Redesigning a minibinder against an LprI-like N-terminal domain

The target is the lysozyme inhibitor LprI-like N-terminal domain-containing protein from Xanthomonas.

Target sequence: MLRPSYDTCISAAAGVTPTMQDCIDTEYEYQDGRLNTVYKALMAKLGDAEKNALREQQRKWISDRDEQCFYDPDSGQAGRVDAAECRLDMTAKRADELEAR

Starting binder sequence: DLKEEFEEIRKGYSGKEMKEEIEEFFEKHGFKGMPDVFYEFDDEEFSEEEVEEYQRLMKEKFEILYGKREREKERAQ

The structures and the changes in binding described here are a computational model's predictions; none of them has been measured.

Round 1. Swapping in M34Q, E60R and L65Q is predicted to leave the binder a stronger binder of the target than the starting design, which serves as the first template. E60, on the binder's third helix, forms a salt bridge with the target's R87 but also lies close to D66, another acid. R60 reverses this: it bridges D66 and still lies against R87, though it now has R65 and R87 as like-charged neighbors. Relief of the repulsion from D66 is a plausible reason for the gain. M34, in the loop before the helix, gives up a slight contact with D32, and position 65 touches E29 only lightly before and after. The three mutations arrive together, so none can claim the credit, and all three enter the template.

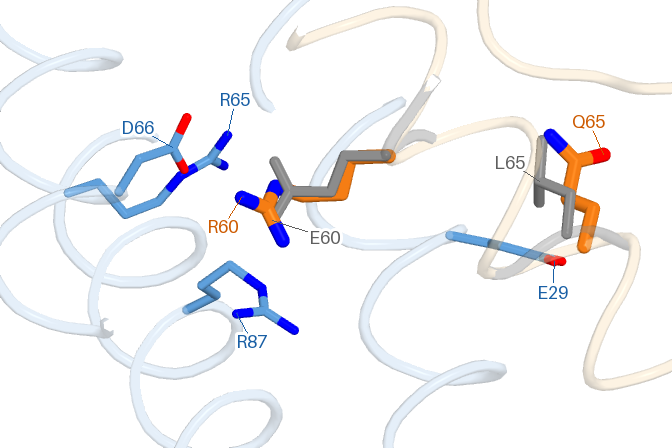
Close-up of E60R and L65Q, with the old side chains in gray, the new ones in orange and the target's E29, R65, D66 and R87 in blue. Throughout, dashed lines are the polar contacts of just the one model drawn; the description keeps to bonds found in a majority of the models.

Round 2. The predicted binding outcome for V37H, R71K and R75Y, with the template as the point of comparison, is a large loss. In the template, V37 sits in the loop against the target's N36 and Y39. Near the end of helix 3, R71 bridges D22 and D25 and also touches P18 and Q21, while R75 bridges D22. With the three mutations the model no longer places the binder with confidence, so there are no new contacts to read. One possible reason lies at position 71: lysine keeps the positive charge, but its charged group is smaller than arginine's and may serve two acids less well. The template is unchanged.

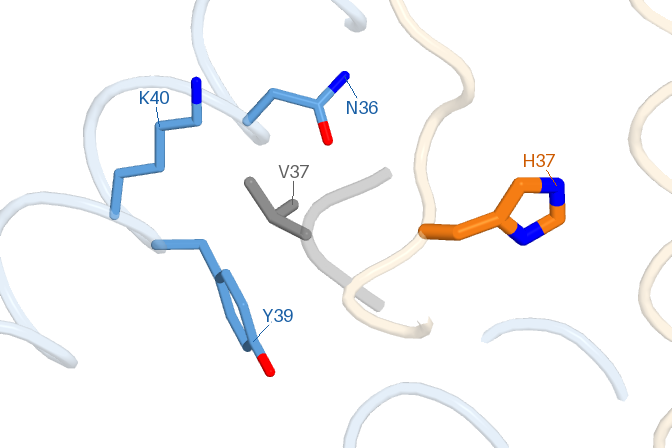
Close-up of V37H, laid onto the pose of the earlier design, with the target's N36, Y39 and K40.

Round 3. The complex formed by the target and the binder bearing G33A, E48K and R60M is, by prediction, likely much looser than with the template. G33, in the loop, and E48, on helix 3, have no lasting contact with the target. R60 bridges D66 and rests on R87, with R65 also nearby. Methionine cannot form that bridge, but it also removes a positive charge from beside two arginines, so the old contacts do not settle why the confident pose disappears. The mutations are not kept.

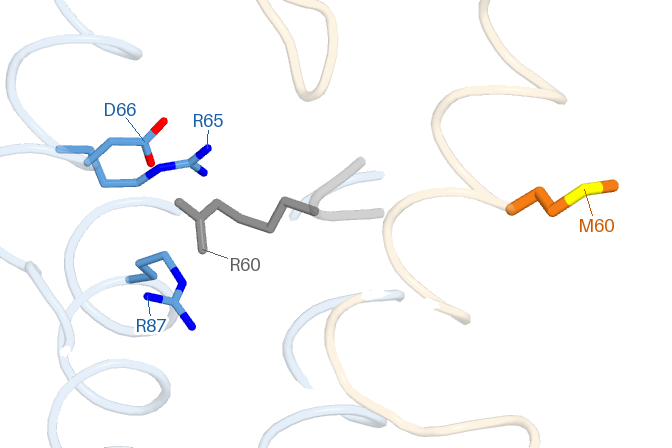
Close-up of R60M, laid onto the pose of the earlier design, with the target's R65, D66 and R87.

Round 4. Under E50D, K61Y and R71K, the predicted affinity of this binder moves sharply downward. All three positions lie on helix 3, and all three carry salt bridges in the template: E50 with R59, K61 with D32, and R71 with D22 and D25. Aspartate is a shorter acid than glutamate, tyrosine lacks lysine's charge, and R71K appears again, now in different company. The model finds no dependable placement for the variant. Weakening several charged pairs at once could account for this, but the round cannot say which one matters most. The template stands.

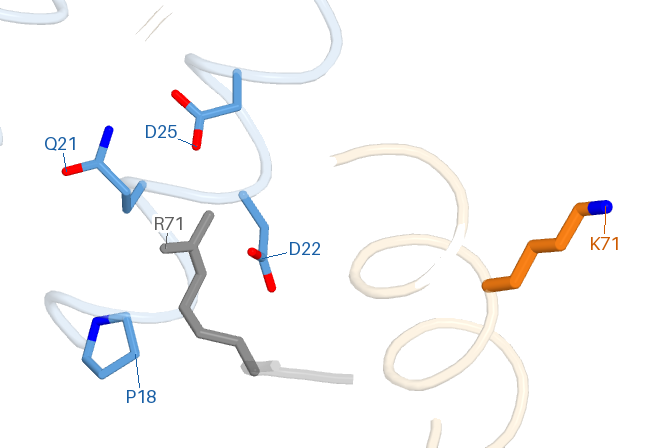
Close-up of R71K, laid onto the pose of the earlier design, with the target's P18, Q21, D22 and D25.

Round 5. Assessed with F38L and E72A, the binder is predicted to outperform the template. F38 is a loop residue lying against the target's L35, Y39, Q58 and I62. L38 keeps Y39 and Q58, exchanges L35 and I62 for R55, and adds a hydrogen bond from its own backbone to R55. E72, on helix 3, touches nothing on the target, and neither does A72. Elsewhere, R60 comes to rest on Y28, while the binder's Y39 leaves R59. The smaller leucine may let the loop settle closer to R55, though E72A is not tested separately. Both mutations are carried forward.

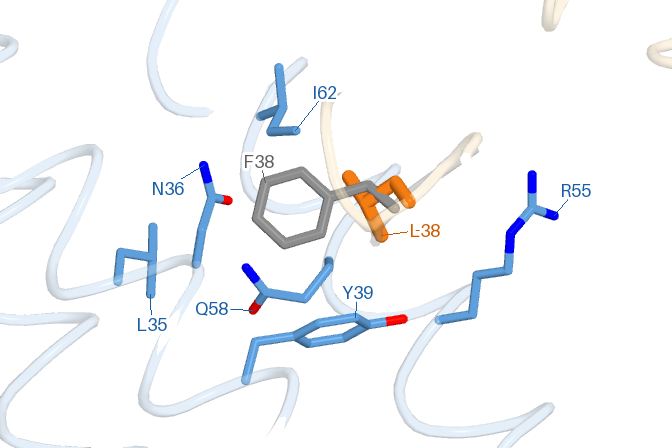
Close-up of F38L, with the target's L35, N36, Y39, R55, Q58 and I62.

Round 6. With D36M, L57Y and R71L, the overall complex is predicted to be much more loosely bound. D36, in the loop, only grazes N36, and L57, on helix 3, fits against I62. R71 again holds D22 and D25. Leucine has no charge to offer those two acids, which is the plainest candidate for the loss of a confident pose, although L57Y also puts a larger, more polar side chain against I62. All three are dropped.

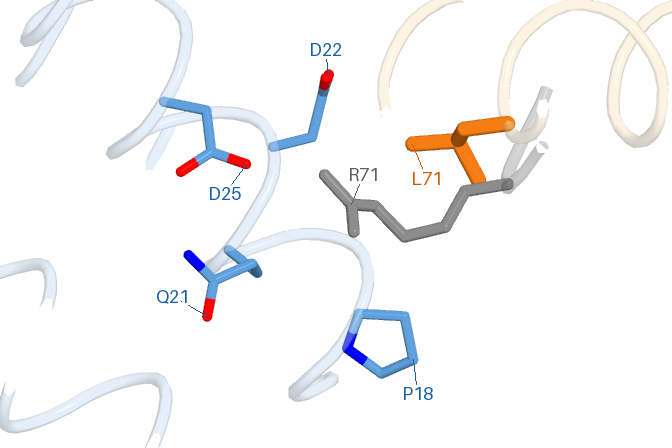
Close-up of R71L, with the target's P18, Q21, D22 and D25.

Round 7. Swapping in V37S and Y39F is predicted to leave an equally good binder of the target. Both residues are in the loop. V37 rests on the target's Y39, whereas S37 makes only slight contact with Y39, M43 and R55. The binder's own Y39 has slight contact with R55 and R59, and F39 lies more firmly on R59. Other contacts are traded as well: R56 gains a salt bridge with D66 and Q65 settles on E29, while L38 leaves R55 and R60 leaves Y28. These gains and losses may roughly cancel. The template keeps V37 and Y39.

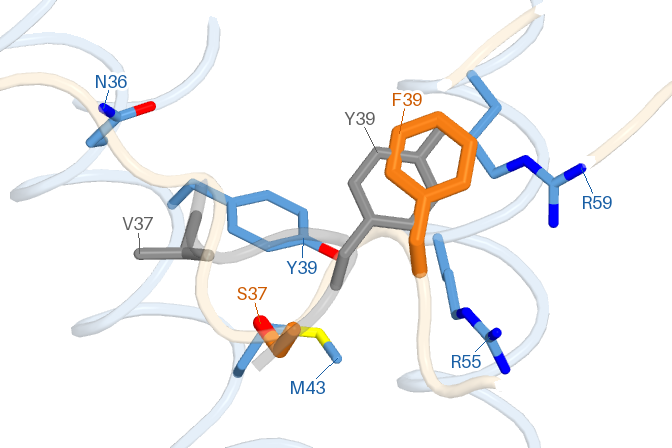
Close-up of V37S and Y39F, with the target's N36, Y39, M43, R55 and R59.

Round 8. The binding outcome for V37A, K68R and R71E, with the template as the point of comparison, is predicted to be a large loss. K68, on helix 3, bridges E29, hydrogen-bonds to T26 and lies against D25; arginine would at least keep its charge. R71E is the more drastic change, since it places an acid where D22 and D25 already wait. Repulsion there is a likely contributor to the missing pose, although V37A also trims a contact with Y39. The template does not change.

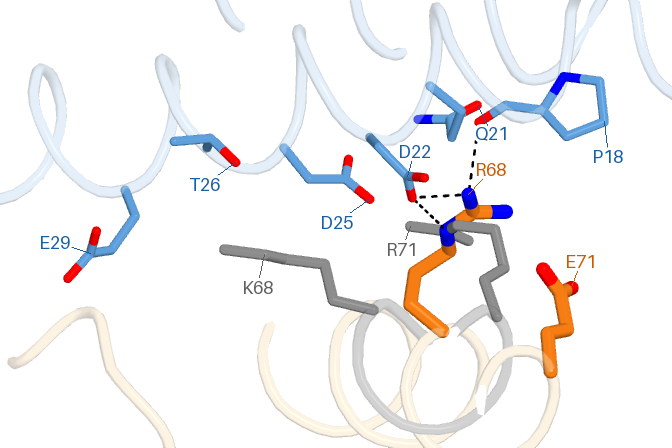
Close-up of K68R and R71E, with the target's P18, Q21, D22, D25, T26 and E29.

Round 9. The complex formed by the target and the binder bearing M18L and D36Y is, by prediction, likely tighter than with the template. M18 sits on helix 2, away from the target, and L18 does too. In the loop, D36 has little more than a light touch on N36, whereas Y36 lies against D32 and hydrogen-bonds to it. V37 gains a backbone hydrogen bond to N36, and L38 reaches R59. The contacts point to Y36, perhaps because an uncharged tyrosine can approach the acidic D32 without the repulsion an aspartate would feel, but M18L is not ruled out. Both join the template.

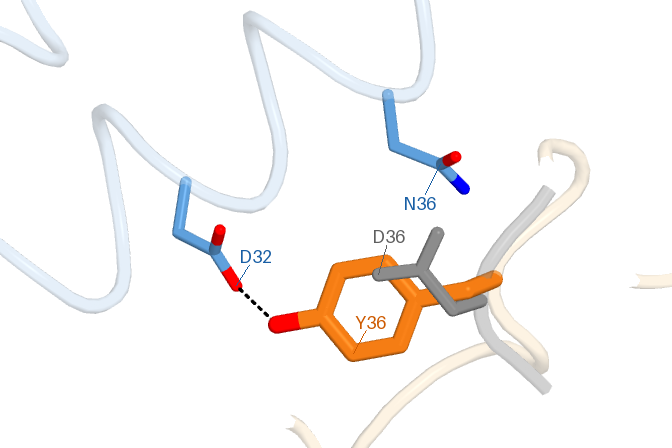
Close-up of D36Y, with the target's D32 and N36.

Round 10. Under I64Y and R71Y, the predicted affinity of this binder moves steeply downward. I64, on helix 3, nestles against D25, Y28 and E29, and R71 bridges D22 and D25. Tyrosine is bulkier and more polar than isoleucine, and at position 71 it cannot supply the positive charge. The lost charge is the simpler explanation for the failure to find a confident pose, but the two mutations are not separated. Neither is kept.

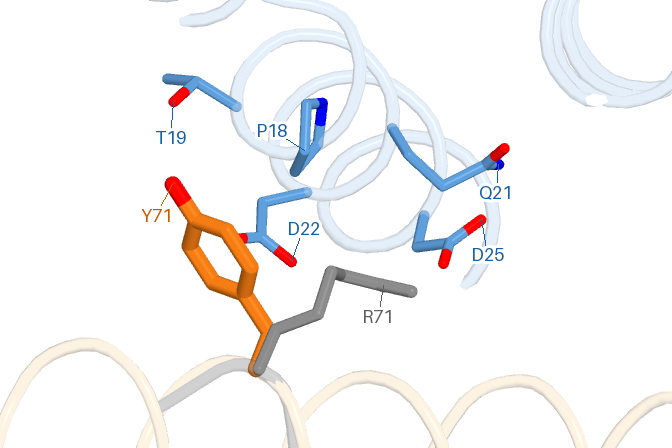
Close-up of R71Y, laid onto the pose of the earlier design, with the target's P18, T19, Q21, D22 and D25.

Round 11. Assessed with E50F, E53Q and R75K, the binder is predicted to underperform the template. This time the pose holds. E50 bridges R55 and lies on R59; F50 keeps only R59. E53 bridges R59; Q53 instead hydrogen-bonds to the backbone of R59 and to S63, and also touches I62. K75 preserves the bridge to D22. R56 gains a bridge to D66, but L38 loses both its contact with Y39 and its backbone hydrogen bond to R55. A likely reason for the loss is that two acids facing the target's arginines have become neutral. The template remains as it was.

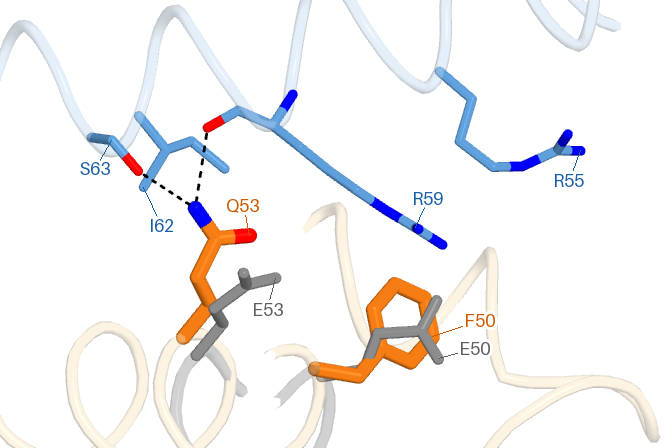
Close-up of E53Q and E50F, with the target's R55, R59, I62 and S63.

Round 12. With E49D, E50S and Q65A, the overall complex is predicted to be just as tightly bound. E49 bridges R59 in the template, and D49 barely reaches it. E50 bridges R55 and lies on R59, while S50 has only a faint contact with R59. Position 65 stays lightly against E29, and L38 loses its backbone hydrogen bond to R55. So much lost contact at no predicted cost is notable; E53, which still bridges R59, may compensate. The template keeps its original residues.

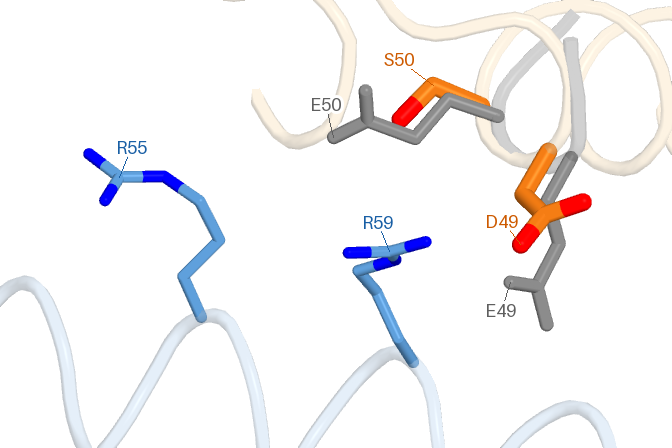
Close-up of E50S and E49D, with the target's R55 and R59.

Round 13. Swapping in R60D, I64F and Q65L is predicted to leave a much weaker binder of the target. R60 bridges D66 and lies on Y28 and R87, so D60 would bring an acid back toward D66. I64 fits against D25, Y28 and E29, where phenylalanine is larger, and Q65L replaces a polar residue near E29 with a greasy one. The confident pose is lost, and the contacts do not show which change is responsible. None is adopted.

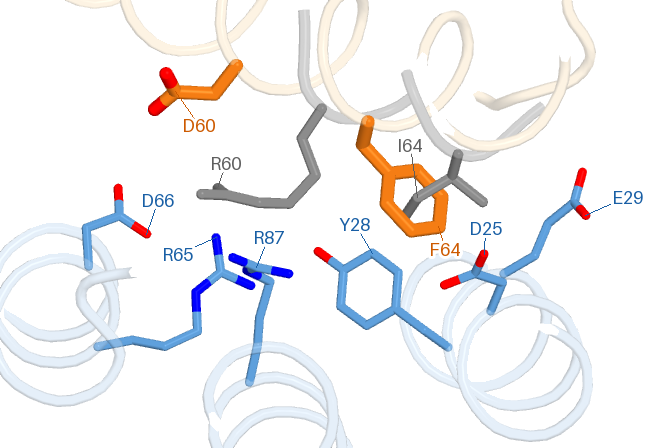
Close-up of R60D and I64F, with the target's D25, Y28, E29, R65, D66 and R87.

Round 14. The binding outcome for Y36D, V37K and R60T, with the template as the point of comparison, is predicted to be a gain. Y36 gives up its hydrogen bond to D32, and D36, the residue of the starting design, now forms a salt bridge with K40. K37 leaves N36 and K40, lies against M43, and hydrogen-bonds through its backbone to Y39. T60 loses the bridge to D66 but keeps R87 and no longer crowds R65 and R87 with like charge. The opposite charges of D36 and K40 offer a sensible reason, though the gain belongs to the set. All three enter the template.

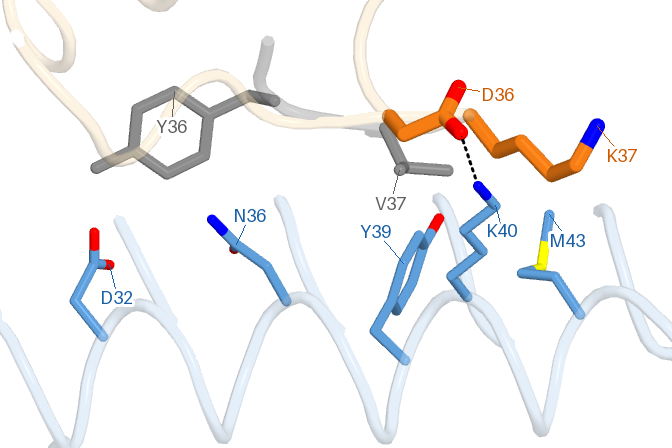
Close-up of V37K and Y36D, with the target's D32, N36, Y39, K40 and M43.

Round 15. The complex formed by the target and the binder bearing R56I, T60S and R71Y is, by prediction, likely far looser than with the template. R56 bridges D66, T60 rests on R87, and R71 bridges D22 and D25, all from helix 3. T60S is a small change, but the other two each remove a positive charge that faces acids, which probably contributes to the loss of a confident pose. The template is retained.

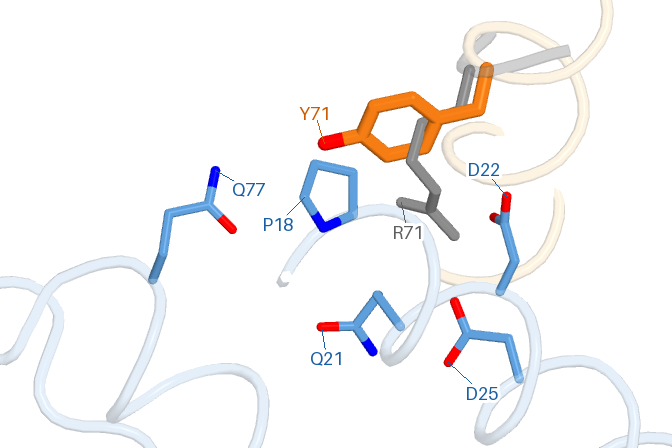
Close-up of R71Y, laid onto the pose of the earlier design, with the target's P18, Q21, D22, D25 and Q77.

Round 16. Under E53D and K61I, the predicted affinity of this binder moves far downward. The binder is still placed, so the damage can be read. E53 loses its bridge to R59 when shortened to aspartate, and K61 loses its bridge to D32 when replaced by uncharged isoleucine; neither new residue has a steady contact. K37 also loses its backbone hydrogen bond to Y39, and Q65 leaves E29. The two missing salt bridges are the likely reason, although their shares cannot be divided. Both mutations are set aside.

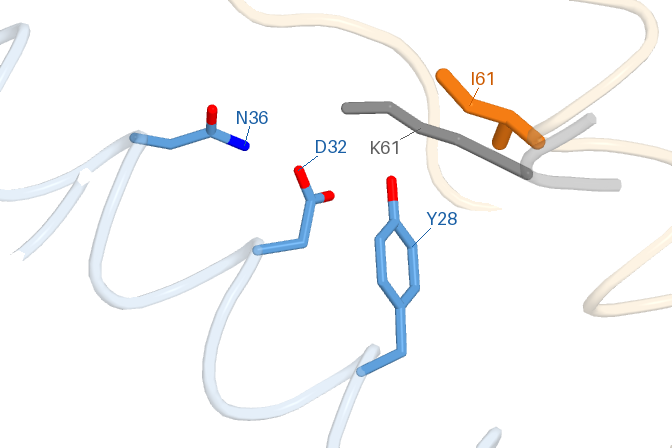
Close-up of K61I, with the target's Y28, D32 and N36.

Round 17. Assessed with E53W, R56H and R71H, the binder is predicted to underperform the template by a wide margin. E53 bridges R59, R56 bridges D66, and R71 bridges D22 and D25. Tryptophan is neutral and bulky, and histidine is mostly uncharged at neutral pH, so all three charged pairings are weakened together. That fits the absence of a confident pose, without showing which loss weighs most. The template stays in place.

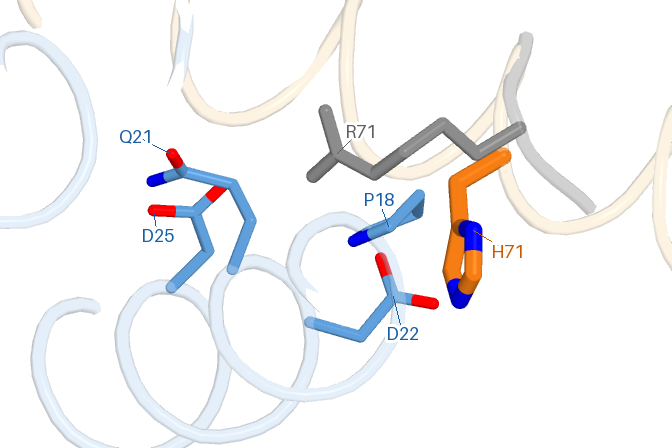
Close-up of R71H, laid onto the pose of the earlier design, with the target's P18, Q21, D22 and D25.

The overall best is therefore the template set in round 14. It differs from the starting design by M18L, M34Q, V37K, F38L, E60T, L65Q and E72A, and is predicted to bind far more strongly.

Final binder sequence: DLKEEFEEIRKGYSGKELKEEIEEFFEKHGFKGQPDKLYEFDDEEFSEEEVEEYQRLMKTKFEIQYGKRERAKERAQ

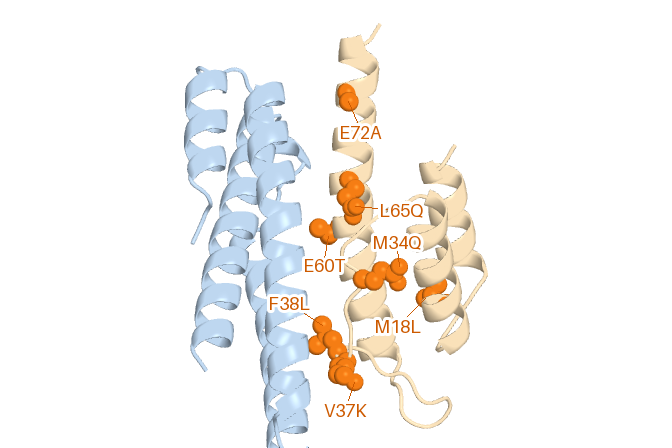
The whole final complex, with the target in pale blue, the binder in pale orange and the side chains that differ from the start as orange spheres.

What this target wants from a binder, as far as the predictions go, is a helix whose charges answer its own. Its acids D22, D25, E29, D32 and D66 face basic residues on helix 3, and its R55 and R59 face acidic ones. The predictions favor arginine at 71 most consistently: lysine, leucine, glutamate, tyrosine and histidine all appear in sets that fare far worse, though never alone. Lysine at 61 and glutamate at 53 also look worth keeping, since losing both their bridges is costly even when the pose survives. Arginine at 56 and lysine at 68 are best left alone, on thinner evidence. E50 seems more forgiving, as serine is tolerated there in one set.

Between the charges, the predictions favor modest hydrophobic residues, leucine at 57 and isoleucine at 64; the larger aromatics tried there appear only in failing sets. In the loop, leucine at 38 and either aspartate paired with K40 or tyrosine beside D32 at 36 accompany gains. Position 37 accepts serine and, in a winning set, lysine. Position 60 resists a simple rule: arginine and threonine each arrive with gains, while methionine, aspartate and serine arrive with losses. What the predictions advise against is neutralizing or reversing the charges that face the target's acids and arginines, above all several at a time.